# A minibinder against a copper(I)-binding protein

The binder covered a patch of strands and loops on a copper(I)-binding protein, where methionines, a valine and a histidine lay alongside arginines. All structures and outcomes here were computed rather than measured, with each effect judged by comparing predicted interfaces.

Target sequence: MNARTTRTLAAALCLTAALAISGCSSSSSGSDSSSNASAGTKAGESAKPKMTVSGAFMPEPVNDKMAGAFMVIKNDSKTADKLLGVTSPLSDDLQVHETKDQKMQQVQSMDVPAGGELNLERGGNHIMFMGLKNKPNVGDKVTVELRFEKADPVKVELDVKERTYNPQNSTAH

Starting binder, 80 residues: QRHERKEQVREALEKFLRHEESGQPPSEKEFKKMAKLFSNVLGHEAGRIFRNFYRKFKKNGGRYVFMSEKELKKLFKLVQ

The binder made contact through helix 1, the loop after it, and helix 4 with its preceding loop. Each design was made from the best one so far, called the parent, and all changes were in the binder.

## Helix 4 and its preceding loop

Y64P gave a poorer predicted binder and was dropped. The binder's loop residue Tyr64 had grazed target Asn169, whereas proline made no lasting contact. Binder Glu21 also lost its hold on target Pro61 and the Val62 backbone, so proline's restricted backbone may have affected how helix 1 sat.

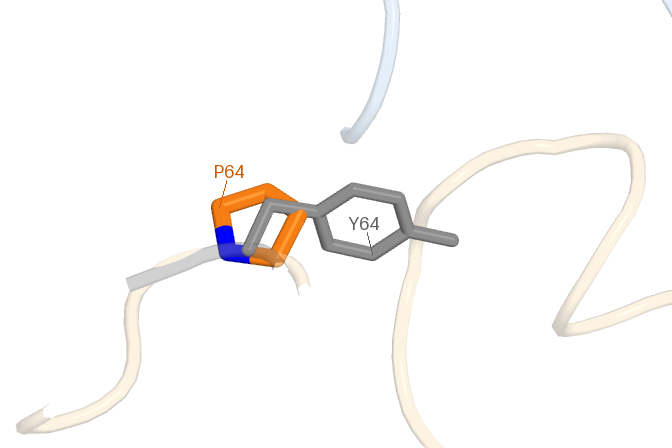
Y64P, with the old side chain gray and the new one orange; target residues, blue in other close-ups, are too distant to be drawn. Here and below, any dashes link polar atoms that lie close in one sampled model; the discussion ignores those that don't recur across predictions.

With F66L and F76L, computed binding stayed about level, and the parent was retained. In the loop, binder Leu66 kept target Thr164 and exchanged Arg122 for Arg163, while position 76 in helix 4 still only brushed the target. Neither aromatic ring appeared essential.

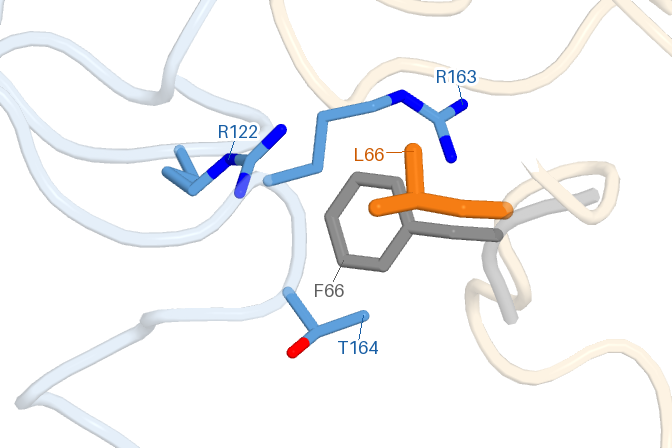
F66L beside target Arg122, Arg163 and Thr164.

## The end of helix 1 and the helix 4 side

The design with E20F, E21D and L72P ranked lower and was set aside. Binder Glu20 had formed a salt bridge with target Arg163, and Glu21 had rested against Pro61, Met66, Ala67 and Met128. The binder now sat differently: its Asp21 met target Phe70 and Arg122, its Phe20 hydrogen-bonded to Gly123 through the backbone, and its residue 72 moved from Val62 to Thr164. No single change could be blamed.

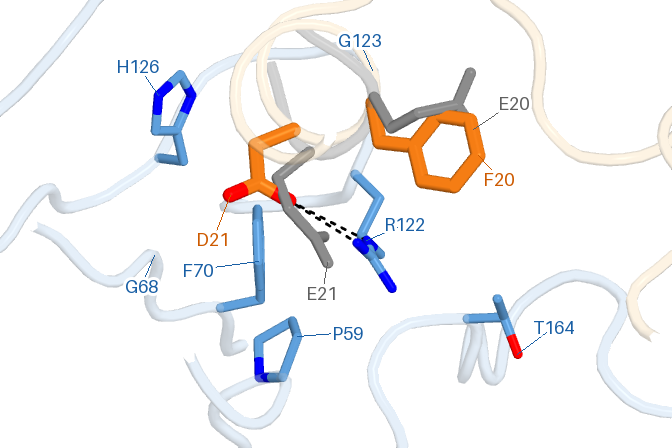
E21D and E20F, with the old binder laid onto the new pose, near target residues including Phe70, Arg122 and Gly123.

S22A with L72K lowered predicted affinity, and the pair was discarded. Binder Ala22 kept serine's contacts with target Gly123 and His126 and added Met104. In helix 4, Lys72 still touched target Val62 but brought a positive charge near Arg163, and binder Glu20 and Met67 lost backbone hydrogen bonds. Repulsion was a plausible cause, though it was not tested alone.

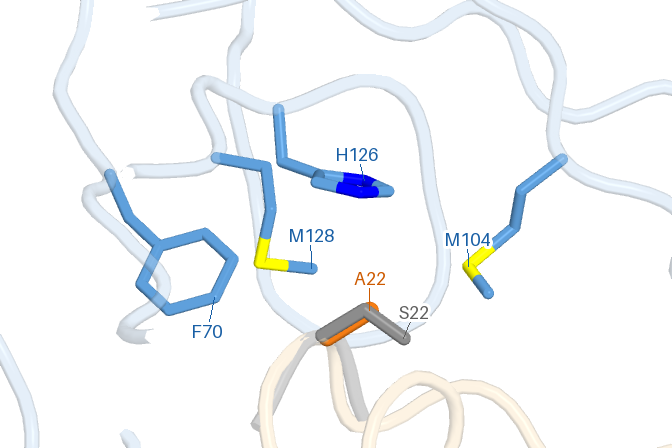
S22A among target Phe70, Met104, His126 and Met128.

H19N and Y64T made the design far less likely to bind, by the model, and were not kept. Binder His19 in helix 1 had leaned on target Met104, and Tyr64 had skimmed Asn169. The new binder could not be placed reliably, leaving no contacts to explain the loss.

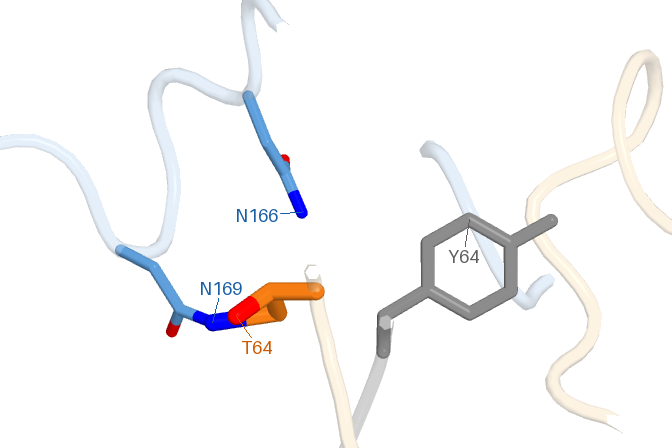
Y64T near target Asn166 and Asn169.

After E20N and F76M, computed binding fell steeply, so the parent stayed. Binder Asn20 only grazed target Arg122 and Arg163, where glutamate had made a backbone hydrogen bond and a salt bridge. Binder Met76 reached target Val62, but Glu21 and Met67 lost their hydrogen bonds to the target, suggesting a disturbance beyond the changed residues.

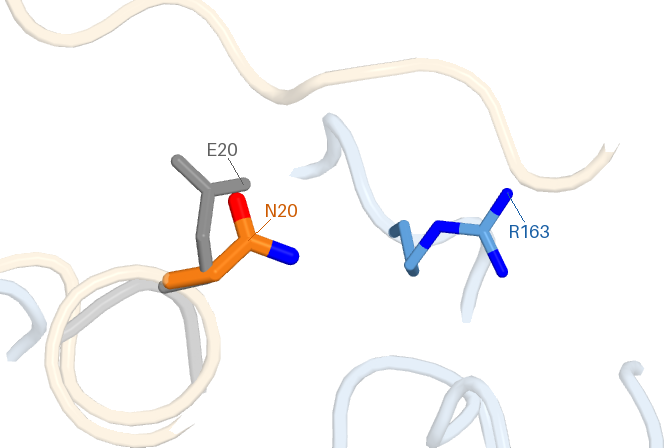
E20N beside target Arg163.

E21Y together with M67E ranked far lower and was rejected. The parent's Glu21 had fitted against target Met66, Ala67 and Met128, and its Met67 backbone had bonded to Arg163. No dependable pose emerged for the new design. Tyrosine may have been too bulky, but the loop change could also have been responsible.

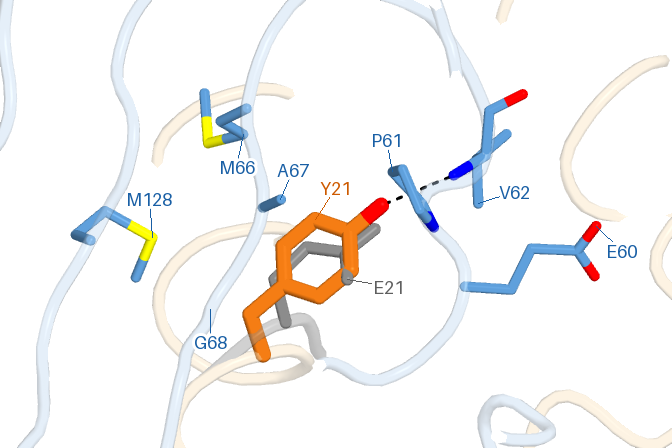
E21Y with target residues including Pro61, Met66, Ala67 and Met128.

E21I raised predicted affinity, and this design became the parent. Binder Ile21 kept target Met66, Ala67 and Met128, gave up Pro61 and the hydrogen bond to Val62, and bonded to Arg122 through its backbone. A branched hydrocarbon probably suited this methionine-lined site better than a carboxylate, which is costly to remove from water.

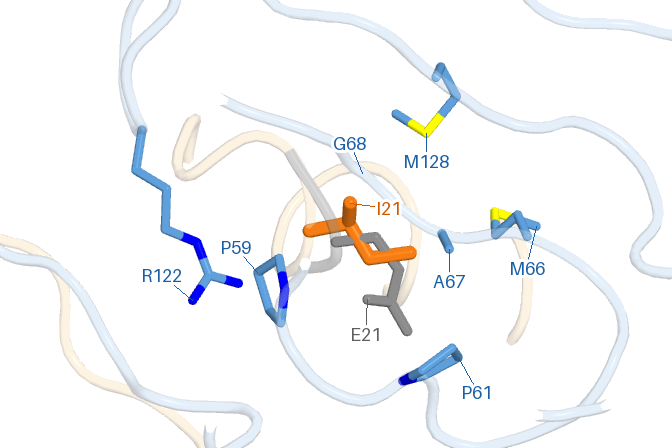
E21I with target residues including Met66, Ala67, Arg122 and Met128.

S22A and P26L produced a better predicted binder, and both were carried forward. Binder Ala22 again added target Met104 while keeping His126 and the backbone bond to Gly123. Loop position 26 had no stable contact before or after. The added nonpolar contact may have helped, though an effect of Leu26 on the loop could not be excluded. The result also pointed toward L72K as the earlier liability.

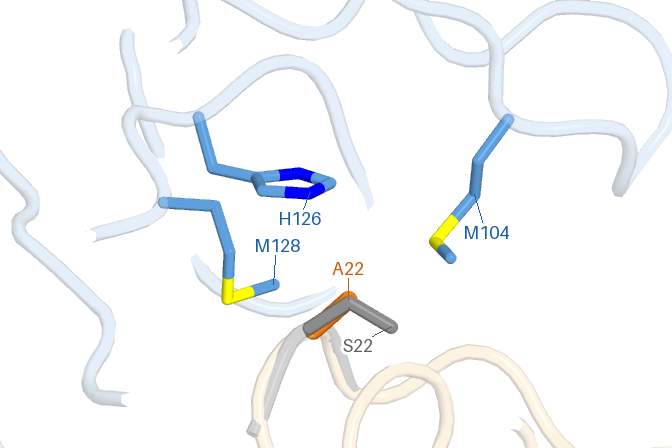
S22A against target Met104, His126 and Met128.

## Around target Val62 and Arg163

E69A left the ranking essentially unchanged and was not adopted. At this helix 4 position, glutamate and alanine alike only skimmed target Val62 and Arg163, so the charge apparently contributed little.

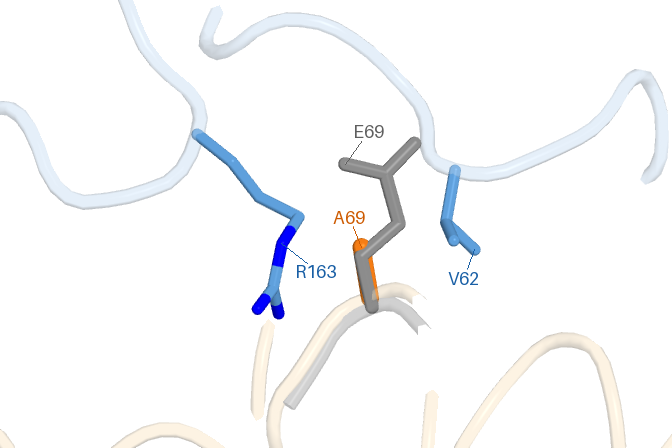
E69A near target Val62 and Arg163.

S68K made no appreciable difference to predicted affinity, and serine stayed. Both versions of this loop residue had only glancing contact with target Arg163, perhaps too little for the added positive charge to matter.

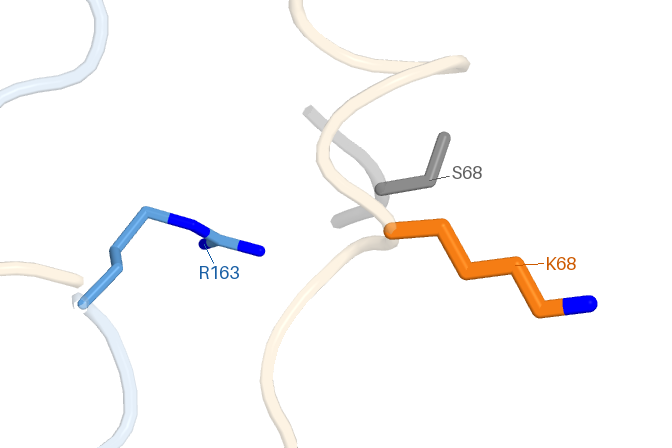
S68K beside target Arg163.

With L17F and R63Q, the design was about as likely to bind as the parent, by the model, and did not replace it. In helix 1, Phe17 kept target Val62 but lost Met66, while binder loop position 63 remained out of steady contact. Binder Glu69 gained a salt bridge to target Arg163, and Leu72 shifted from Val62 to Arg163, so gains and losses may have cancelled.

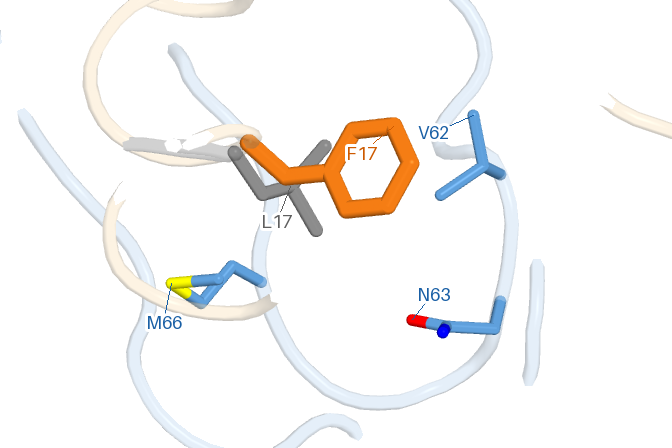
L17F with target Val62, Asn63 and Met66.

## Helix 1, the loops and helix 4

Computed binding went up with R18A and Q24V, giving a new parent. Binder Ala18 touched target Met66 as arginine had, so that contact did not require a long, charged side chain. In the loop, Val24 lost glutamine's hydrogen bond to target Gly123 but still lay against Thr99, Met104 and Gly123, and added Gln102. Compact nonpolar residues seemed to suit this surface, although the two effects were not separated.

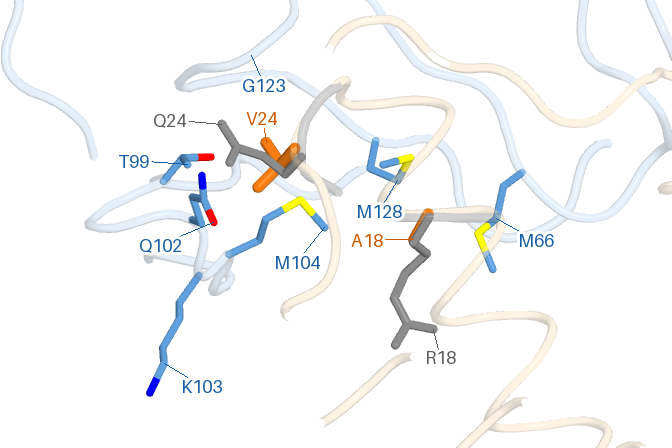
Q24V and R18A with target residues including Met66, Thr99, Gln102 and Met104.

S68P and K74R ranked alongside the parent and were left behind. Binder Pro68 brushed target Arg163 just as serine had, and position 74 in helix 4 found no steady partner with either basic side chain.

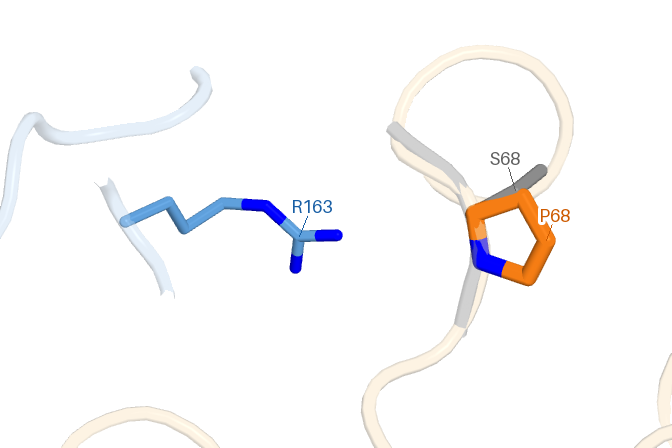
S68P next to target Arg163.

V9A, S27T and K73L made the design more likely to bind, by the model, and all were kept. Binder position 9 in helix 1 stayed off the interface. In the loop, Thr27 newly grazed target Gln102, and the backbone of binder Pro25 gained a hydrogen bond to that residue. In helix 4, Leu73 took over lysine's contact with target Val62. Either the loop bond or the better hydrophobic match could have accounted for the gain.

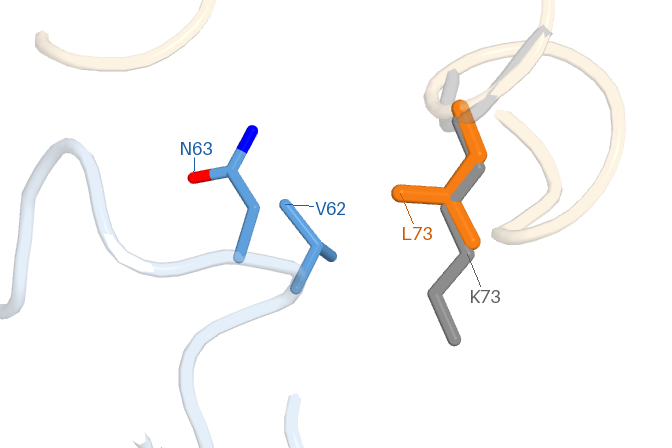
K73L beside target Val62 and Asn63.

## Helix 2 and the glutamates of helix 1

Predicted affinity held steady with S39E, which was not taken up. Neither side chain at this helix 2 position made lasting contact with the target.

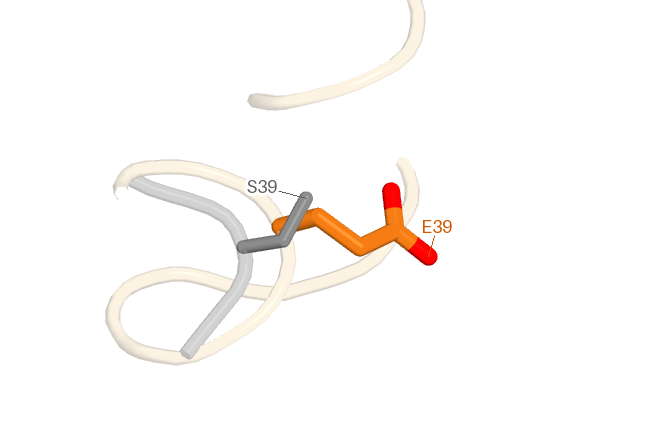
S39E, with no target residue near enough to be drawn.

E14L gave a comparable predicted binder, so glutamate remained. Binder Leu14 added target Lys65 to the existing contact with Met66, but the extra packing brought no evident benefit.

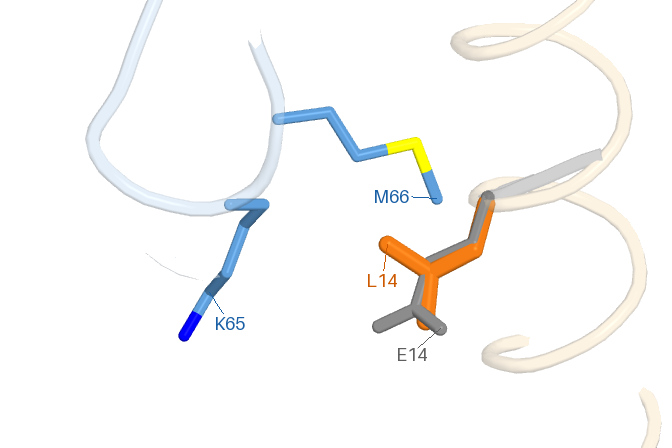
E14L against target Lys65 and Met66.

E20Q left computed binding about where it was, and the parent stood. Binder Gln20 exchanged the salt bridge with target Arg163 for a backbone hydrogen bond to Arg122, while binder Leu72 and Leu73 slipped off target Val62. The salt bridge thus appeared dispensable in this parent, making lost charge alone a doubtful explanation for the earlier result with E20N and F76M.

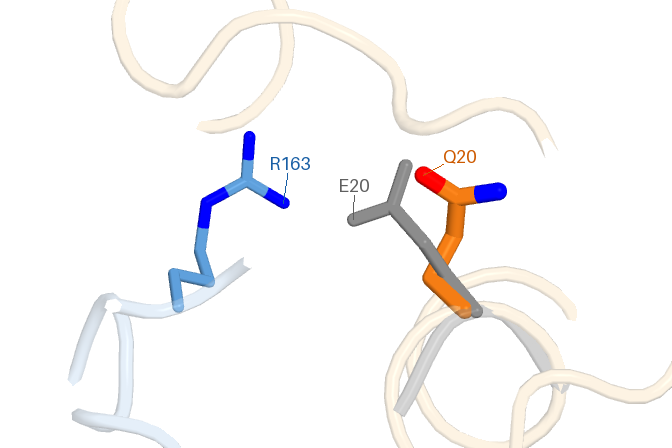
E20Q near target Arg163.

## The whole interface

The best design carried V9A, R18A, E21I, S22A, Q24V, P26L, S27T and K73L. It ranked far higher than the start, and its interface was predicted with confidence.

Final sequence: QRHERKEQAREALEKFLAHEIAGVPLTEKEFKKMAKLFSNVLGHEAGRIFRNFYRKFKKNGGRYVFMSEKELLKLFKLVQ

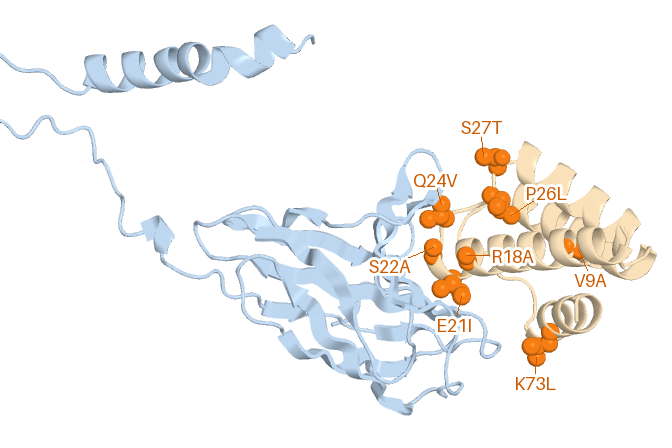
The final complex, with the target pale blue, the binder pale orange and side chains that differ from the start as orange spheres.

The predictions favored compact nonpolar side chains around the end of binder helix 1. The clearest case was Ile21 against target Met66, Ala67 and Met128. Support for binder Ala18 on target Met66, Ala22 on Met104 and His126, and Val24 on Thr99 and Met104 came only from combined changes. Hydrogen bonds from the binder backbone to target Gln102, Arg122, Gly123 and Arg163 accompanied this packing.

Nearby, the favored design covered target Val62 with binder Leu17, Leu72 and Leu73, and kept His19 on target Met104 and Tyr64 on Asn169. Binder position 20 accepted glutamate or glutamine, position 66 accepted phenylalanine or leucine, and positions 14, 39, 68 and 69 tolerated the changes tried.

The predictions argued against proline at binder position 64. With less certainty, because the changes came in groups, they also disfavored asparagine at 19 or 20, phenylalanine at 20, aspartate or tyrosine at 21, threonine at 64, glutamate at 67, and proline or lysine at 72, where a positive charge lay close to target Arg163.